# Side-chain substitutions in an antibody against oxalate decarboxylase OxdC

A histidine, the middle of three in a row, sat in a loop on the bacterial oxalate decarboxylase OxdC, where both chains of an antibody Fv met it. Around it lay nonpolar and charged side chains from loops, strands and a short helix.

Target sequence: MFVYNKDVELSDLGGGVSRKILAYSDNIMSCEVYFETGAIGALHHHPHEQLTYVLSGSFEFTIGDEKKIVNQGDVLYKQPNVEHGCVCLEKGVLLDNFTPMRRDFIE

Starting Fv: VH: QVQLQQSGAELVKPGASVKISCKASGYTFTSFPINWVKQRPGKGLEWIGQIHPEDGYTNYNGKFKGKATLTADKSSSTAYMQFSSLTSEDSAVYFCARENMDFGRKFDYWGQGTTLTVSS VL: DIQMTQTTSSLSASLGDRVSISCRASQDIYNFLNWYQQKPDGTVKLLIHYANRLHSGVPSRFSGSGFGTDYSLTITNLEQEDIATYFCQQVFNRPWTFGAGTKLEIK

Predicted complex (target, then binder):
Amino acid sequence: MFVYNKDVELSDLGGGVSRKILAYSDNIMSCEVYFETGAIGALHHHPHEQLTYVLSGSFEFTIGDEKKIVNQGDVLYKQPNVEHGCVCLEKGVLLDNFTPMRRDFIE
Amino acid sequence: QVQLQQSGAELVKPGASVKISCKASGYTFTSFPINWVKQRPGKGLEWIGQIHPEDGYTNYNGKFKGKATLTADKSSSTAYMQFSSLTSEDSAVYFCARENMDFGRKFDYWGQGTTLTVSS
Amino acid sequence: DIQMTQTTSSLSASLGDRVSISCRASQDIYNFLNWYQQKPDGTVKLLIHYANRLHSGVPSRFSGSGFGTDYSLTITNLEQEDIATYFCQQVFNRPWTFGAGTKLEIK
């Protein structure tokens, strides 16, 4: 399966946050999430295991009790059900990978 | 069609326990949390807690922790809420609602409600 | 806990009217605010999510607005089926909390 980024619809999520749902199967999903400076990814949790790559920009992430600044090239691991969220410090893009797929994004 | 079908009305005595069911259909049950909400006449709506059916993970409103127990059965696509040590203050209509966890979080489908009456 | 205040407990209006229902949060909730309709038979439906996004199947005469701590639900061209109680809900921080409701009656 080939998914070409230019062909993927950018969905406005609100509050300066937008998303492209890239490729997925039952067991994995990749998304790009675009943040304007100051945009907030509100604290939440889900059973899905998650890796987040910072493709560009700078973010202050909260994961459980830890709060850290991450930049382009940095990777975050989020275990099932851990509370997490972020504030965008410099306009950027996150690559989110979920296992299993976020079926709630599609249904 | 997404549907949440709740069990019927309950009339119980103080000190008893009750288990209310919420059967889901028309969607992938394990992909969406189920939330429970209490409504007393004139008291508005109170969030009791949520359960993630995928792994059974729960969060409770501290007001109801130790009072309510949330469970889910994946094989029957059914969520349950059990109350113990019932008092007249527990008389209310109880709703289950499906949560969409995506950005902007919402309770997009609700059950029909279950009336619980606790009477001597 | 975040308190949600709907100061108007009941509202009476005529068919065809425009009404607005207010909801105030005790702190900023960053548009994580939903509106629900409860019909006289007890049925509850989602109307608006993320402060101003119309839920699928909801008539366009319903709209939401606001930011920060102050939010409103507006209903135009009131119809008989709009007799209901309207609740706001914040979903920014748990425990998620509701306003006390505003009952709409049509003369």
């Amino acid at each position: 399966m080939f998914v070409y980024n230019k062909d993927v619809e950018l969905s406005d999520l609100g509050g300066g946050v937008s998303r492209k749902i890239l490729a997925y199967s039952d067991n994995i999903m990749s998304c790009e999430v675009y943040f304007e400076t100051g945009a907030i990814g509100a604290l939440h949790h889900h059973p899905h295991e998650q890796l987040t790559y910072v493709l560009s920009g700078s973010f202050e992430f909260t994961i459980g009790d830890e709060k850290k600044i991450v930049n382009q090239g940095d990777v975050l691991y989020k275990q099932p059900n851990v509370e997490h969220g972020c504030v965008c410090l410099e306009k950027g893009v996150l690559l989110d990978n979920f296992t299993p797929m976020r079926r709630d994004f599609i249904e | 069609q997404v549907q949440l079908q709740q069990s019927g009305a309950e009339l119980v005595k103080p000190g008893a326990s009750v288990k209310i069911s919420c059967k889901a259909s028309g969607y992938t049950f394990t992909s969406f949390p189920i939330n429970w909400v209490k409504q007393r006449p004139g008291k508005g709506l109170e969030w009791i807690g949520q359960i993630h059916p995928e792994d059974g993970y729960t969060n409770y409103n501290g007001k109801f922790k130790g009072k309510a127990t949330l469970t889910a059965d994946k094989s029957s696509s059914t969520a349950y809420m059990q109350f113990s040590s019932l008092t007249s203050e527990d008389s209310a209509v109880y709703f289950c609602a499906r949560e969409n966890m995506d950005f902007g979080r919402k309770f997009d489908y609700w059950g029909q409600g279950t009336t619980l009456t606790v009477s001597s | 806990d975040i308190q949600m205040t709907q100061t108007t407990s009941s509202l009476s209006a005529s068919l065809g009217d425009r009404v607005s229902i207010s909801c105030r949060a005790s702190q900023d909730i960053y548009n994580f605010l939903n509106w629900y309709q409860q019909k006289p038979d007890g049925t509850v439906k989602l109307l608006i999510h993320y402060a101003n996004r119309l839920h699928s199947g909801v008539p366009s005469r319903f709209s939401g607005s606001g930011f920060g701590t102050d939010y409103s639900l507006t209903i135009t061209n009131l119809e008989q089926e709009d007799i209901a109680t309207y609740f706001c809900q914040q979903v920014f921080n748990r425990p998620w909390t509701f306003g006390a409701g505003t009952k709409l009656e049509i003369k």

All structures and binding outcomes here were computed, not measured. Numbering runs sequentially along each chain. Binder residues are labelled heavy or light, and all others belong to the target. Each mutant was compared with the parent sequence, meaning the best design up to that point.

## Heavy histidine 52 to aspartate and methionine 101 to serine

This double mutant was predicted to bind far less well than the parent sequence. Heavy His52 had hydrogen-bonded to His45 and packed against it and Pro47, while heavy Met101 had rested on His46. Smaller polar replacements plausibly left this loop uncovered, but the mutant could not be placed reliably, and neither substitution could be blamed alone.

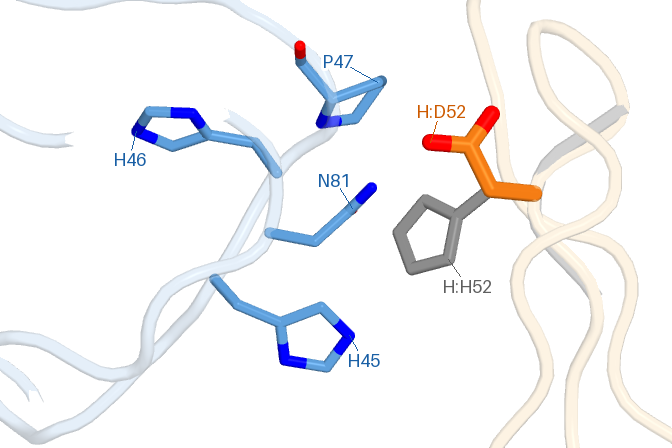
Heavy histidine 52 to aspartate, laid onto the parent pose, with the old side chain gray, the new one orange and target His45, His46, Pro47 and Asn81 blue. Dashes in these pictures mark polar contacts in a single prediction; the discussion ignores those that don't recur across predictions.

## Light arginine 94 to histidine

Given light arginine 94 to histidine, the model expected diminished binding. The arginine had formed a salt bridge with Glu83 and a hydrogen bond with His45, whereas the histidine only grazed His45. Being shorter and mostly neutral, it probably could not replace that charge pairing.

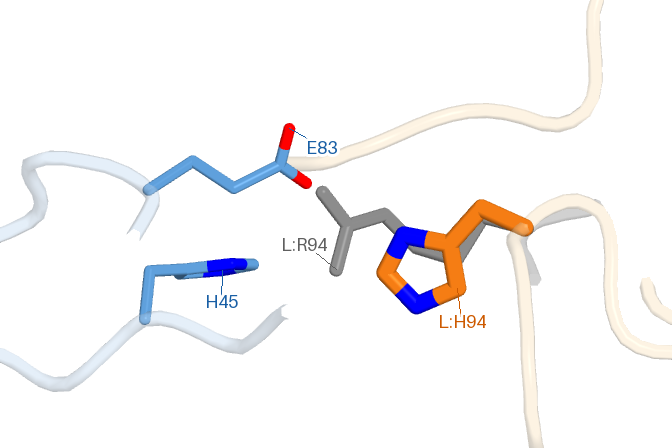
Light arginine 94 to histidine, with target His45 and Glu83.

## Heavy tyrosine 57 to arginine and phenylalanine 103 to leucine

The mutant with these substitutions bound much more weakly in the prediction. Heavy Tyr57 had lain against His45 and Asn81, and heavy Phe103 against Leu13, Gly14 and Val17. Removing both rings may have cost two broad packing surfaces, although no dependable pose emerged to confirm it.

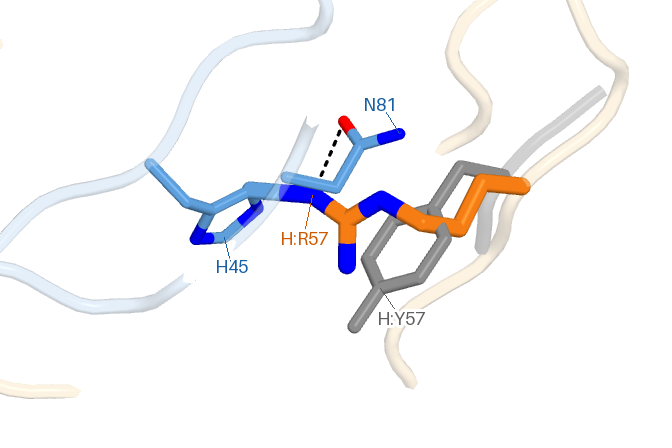
Heavy tyrosine 57 to arginine, with target His45 and Asn81.

## Heavy histidine 52 to isoleucine and light tyrosine 30 to tryptophan

Together these substitutions sharply weakened predicted binding, and the model settled on no convincing complex. Branched isoleucine lacked the flat face that heavy His52 had offered His45 and Pro47, and tryptophan added bulk where light Tyr30 had touched Ile40. Either could have been responsible.

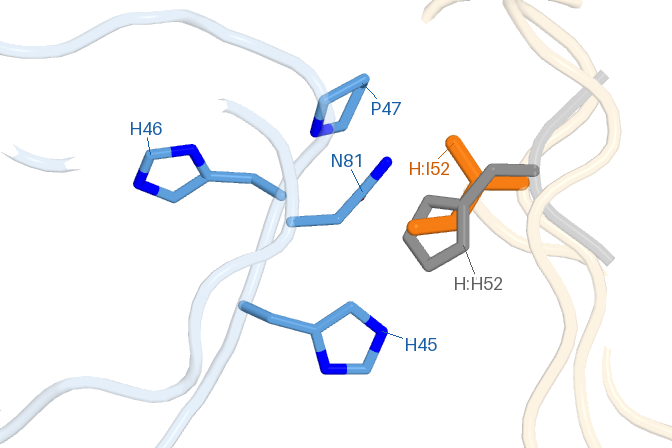
Heavy histidine 52 to isoleucine, with target His45, His46, Pro47 and Asn81.

## Heavy serine 31 to threonine and phenylalanine 32 to leucine

After these substitutions, computed affinity was lower. Heavy Thr31 packed against Arg103 as the serine had, but heavy Leu32 kept only Asp104 and lost Glu107. Heavy Thr28 also lost its packing on Arg103, suggesting a looser fit around the target's helix.

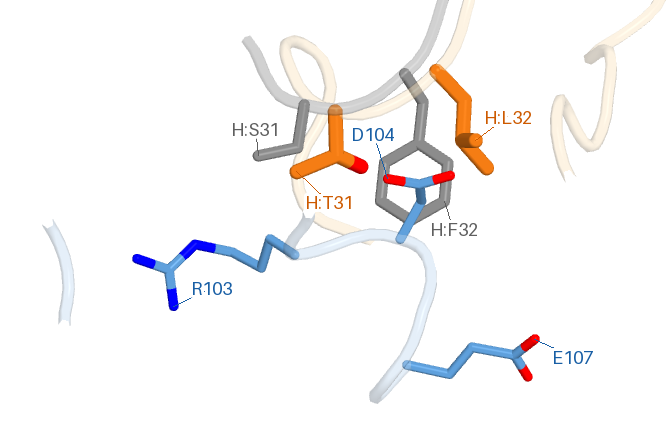
Heavy serine 31 to threonine and phenylalanine 32 to leucine, with target Arg103, Asp104 and Glu107.

## Heavy arginine 105 to methionine

Introducing heavy arginine 105 to methionine improved predicted binding, and the mutant became the parent sequence. The arginine had hydrogen-bonded to the backbone of Leu43, while the methionine packed against His44. Light Phe32 gained contact with Ile40, although hydrogen bonds to His45 and Gly15 were lost elsewhere. A flexible, uncharged side chain probably suited this spot because it could pack without the cost of stripping water from a charge.

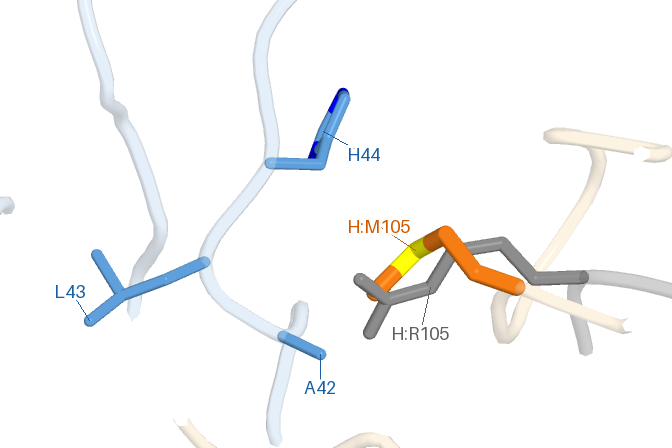
Heavy arginine 105 to methionine, with target Ala42, Leu43 and His44.

## Heavy aspartate 102 to serine and light phenylalanine 32 to tyrosine

This pair fell far short of the parent sequence in predicted binding and yielded no trustworthy pose. Heavy Asp102 had formed a salt bridge with Arg19 and touched Phe105, and light Phe32 had packed against Ile40 and Ala42. Losing the charge pair, bringing a hydroxyl to a nonpolar patch, or both might have explained the drop.

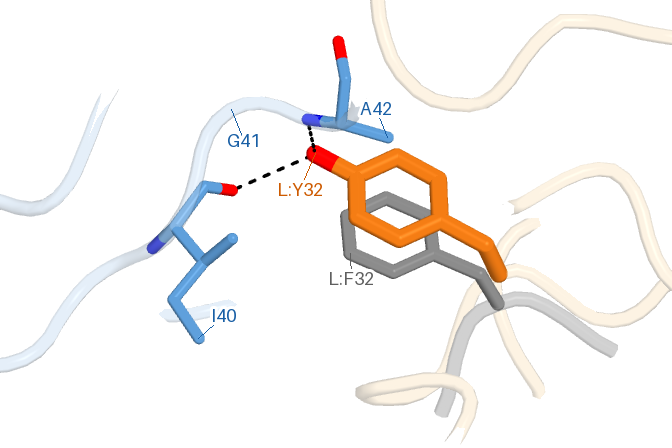
Light phenylalanine 32 to tyrosine, with target Ile40, Gly41 and Ala42.

## Heavy phenylalanine 103 to arginine and light tyrosine 30 to serine

For this mutant, the model expected greatly diminished binding. Heavy Arg103 still lay against Leu13 and Val17 and made a hydrogen bond to the Gly14 backbone, but it brought charge to a hydrophobic surface. Light Ser30 scarcely reached Ile40, which the tyrosine had covered. Both changes plausibly eroded nonpolar packing.

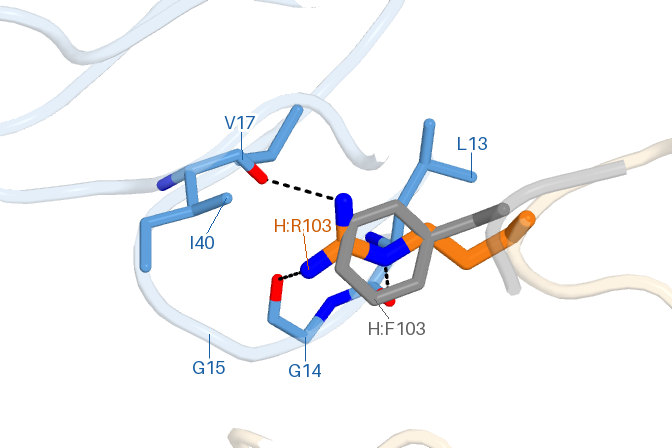
Heavy phenylalanine 103 to arginine, with target Leu13, Gly14, Gly15, Val17 and Ile40.

## Heavy tyrosine 57 to glutamine

With heavy tyrosine 57 to glutamine alone, modelled binding was much weaker, and no reliable pose was found. This mutant isolated the contribution of heavy Tyr57. Its rigid ring probably covered His45 and Asn81 in a way that a flexible polar chain could not, consistent with the earlier arginine mutant.

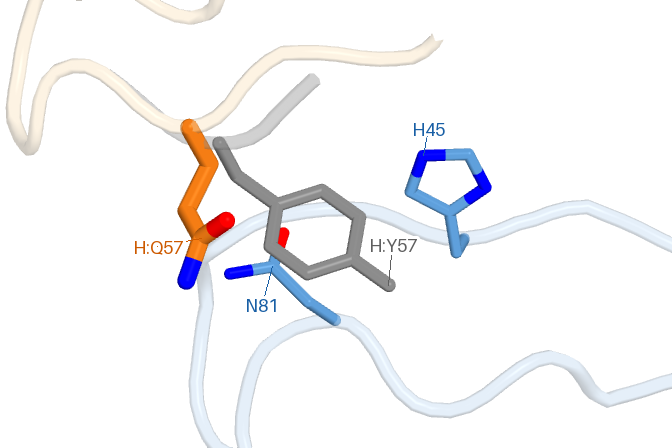
Heavy tyrosine 57 to glutamine, with target His45 and Asn81.

## Heavy phenylalanine 32 to tryptophan and light phenylalanine 92 to leucine

These substitutions weakened predicted binding. Heavy Trp32 retained packing against Asp104 and Glu107, and light Leu92 brushed Leu43, where the phenylalanine had made no lasting contact with the target. The contacts did not explain the decline.

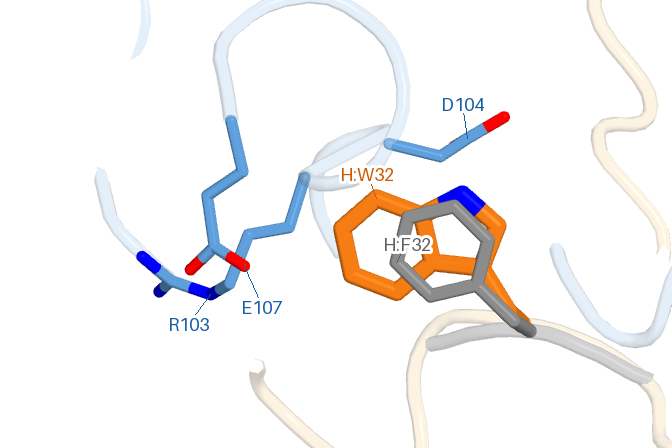
Heavy phenylalanine 32 to tryptophan, with target Arg103, Asp104 and Glu107.

## Heavy phenylalanine 32 to tyrosine

After heavy phenylalanine 32 to tyrosine, computed affinity was about the same, so the parent sequence stayed. The ring still packed against Asp104 and Glu107, and its hydroxyl added a hydrogen bond to Glu107. That bond may merely have replaced bonds to water.

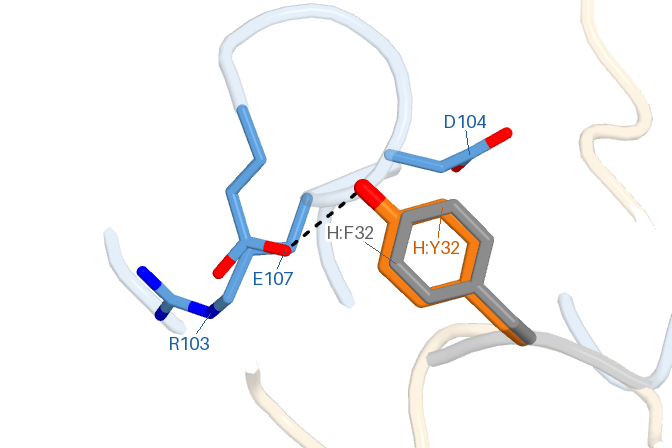
Heavy phenylalanine 32 to tyrosine, with target Arg103, Asp104 and Glu107.

## Heavy histidine 52 to phenylalanine and glutamate 54 to tyrosine

Introducing this pair improved predicted binding, and both substitutions were carried forward. Heavy Phe52 kept the packing against His45 and Pro47 without the histidine's hydrogen bond. Heavy Tyr54 reached Pro100 as well as Pro47, which the glutamate had already touched. Meanwhile His45 lost hydrogen bonds from heavy Gln50 and light Arg94 and regained one from heavy Asn59. Aromatic faces sit well against proline rings, which plausibly outweighed the lost bonds, though the credit belonged to the pair.

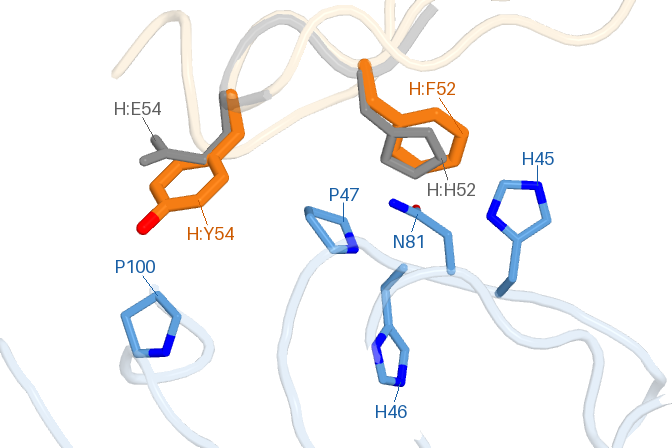
Heavy histidine 52 to phenylalanine and glutamate 54 to tyrosine, with target His45, His46, Pro47, Asn81 and Pro100.

## Heavy glycine 104 to asparagine and light tyrosine 30 to histidine

This mutant outperformed the parent sequence in predicted binding and replaced it. Light His30 packed against Ile40 as the tyrosine had, and heavy position 104 made no persistent target contact before or after. Nearby, heavy Met101 gained packing against His46 and Asp104. The CDR-H3 loop may have settled differently, but the substituted residues' own contacts did not account for the gain.

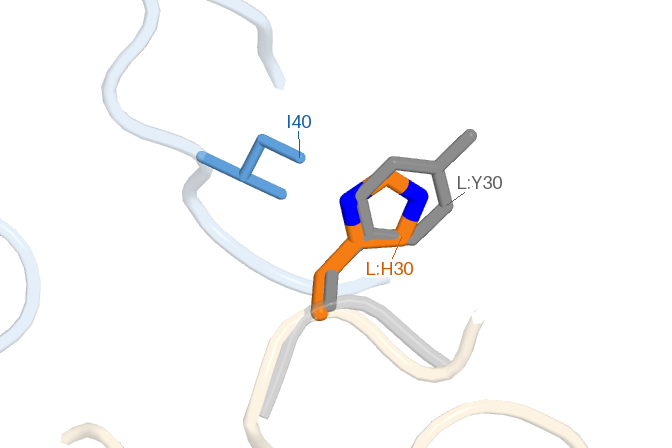
Light tyrosine 30 to histidine, with target Ile40.

## Heavy tyrosine 54 to tryptophan and aspartate 55 to isoleucine

Given these substitutions, the model expected far poorer binding. Heavy Trp54 kept Pro100 but lost Pro47. Heavy Ile55 packed against Pro47 instead, giving up the aspartate's hydrogen bond to Asn81, and heavy Met101 left His46. The added hydrophobic bulk apparently rearranged the fit at the expense of a useful polar contact.

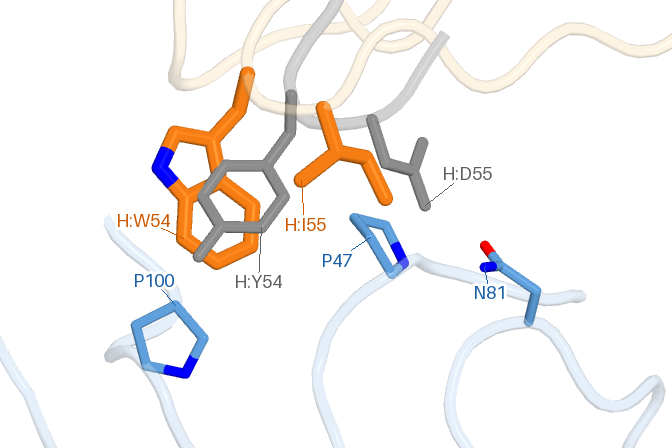
Heavy tyrosine 54 to tryptophan and aspartate 55 to isoleucine, with target Pro47, Asn81 and Pro100.

## Light arginine 53 to tyrosine

The light arginine 53 to tyrosine mutant was predicted to bind about as strongly as the parent sequence and was not adopted. The arginine had made a salt bridge and a backbone hydrogen bond with Asp12 and packed against Leu13 and Gly14. The tyrosine hydrogen-bonded to Asp12 and packed against it and Gly14, apparently an even exchange.

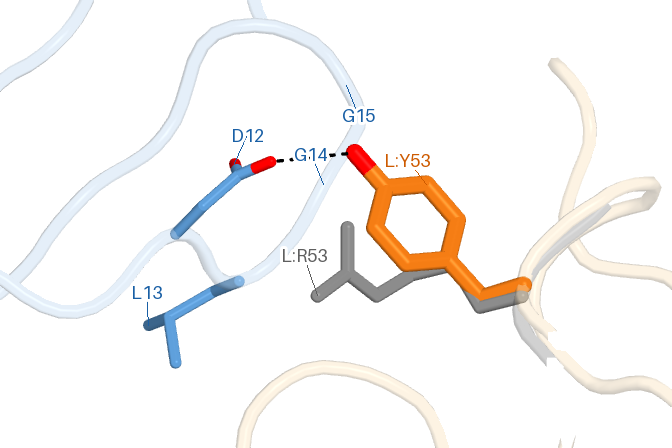
Light arginine 53 to tyrosine, with target Asp12, Leu13, Gly14 and Gly15.

## Heavy threonine 28 to leucine and phenylalanine 52 to glutamate

These substitutions weakened predicted binding. Heavy Leu28 still touched Arg103 but lost the threonine's side-chain and backbone hydrogen bonds to Glu107. Heavy Glu52 kept Pro47 but no longer covered His45. Renewed hydrogen bonds to His45 from heavy Gln50 and light Arg94 evidently did not compensate.

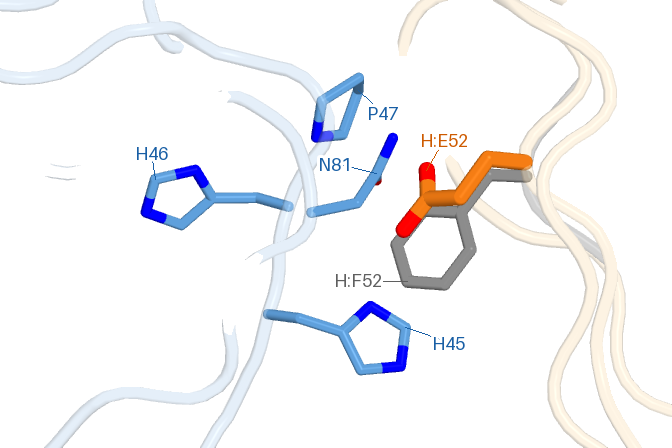
Heavy phenylalanine 52 to glutamate, with target His45, His46, Pro47 and Asn81.

## The resulting design and the target's preferences

The best design carried heavy Phe52, Tyr54, Asn104 and Met105, together with light His30. It was predicted to bind far better than the starting Fv, with a confidently modelled interface.

Final Fv: VH: QVQLQQSGAELVKPGASVKISCKASGYTFTSFPINWVKQRPGKGLEWIGQIFPYDGYTNYNGKFKGKATLTADKSSSTAYMQFSSLTSEDSAVYFCARENMDFNMKFDYWGQGTTLTVSS VL: DIQMTQTTSSLSASLGDRVSISCRASQDIHNFLNWYQQKPDGTVKLLIHYANRLHSGVPSRFSGSGFGTDYSLTITNLEQEDIATYFCQQVFNRPWTFGAGTKLEIK

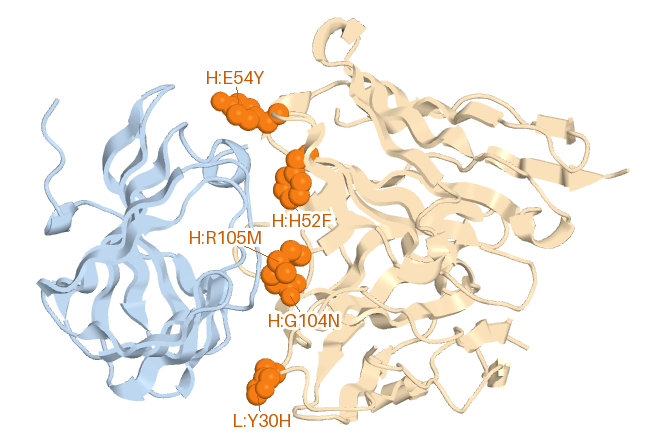
The whole final complex, with the target pale blue, the binder pale orange and side chains that differ from the start as orange spheres.

The predictions favored aromatic rings at heavy 52, 54 and 57 over His45, Pro47, Pro100 and Asn81, and methionine at heavy 105 against His44. Heavy Phe103 on Leu13 and Val17, heavy Met101 on His46, and light His30 and Phe32 on Ile40 completed the main packing. Heavy 32 accepted phenylalanine or tyrosine beside the helix, and light 53 accepted arginine or tyrosine beside Asp12.

The favored designs also kept polar partners, with light Arg94 for Glu83, heavy Asp102 for Arg19, heavy Asp55 for Asn81 and heavy Thr28 for Glu107. Only the first of these was tested alone.

The predictions argued against removing the ring at heavy 57 or the charge at light 94. Less directly, because the substitutions came in pairs, they disfavored nonaromatic residues at heavy 52 and 103 and enlarging rings to tryptophan. An extra hydrogen bond by itself was no guarantee of better predicted binding.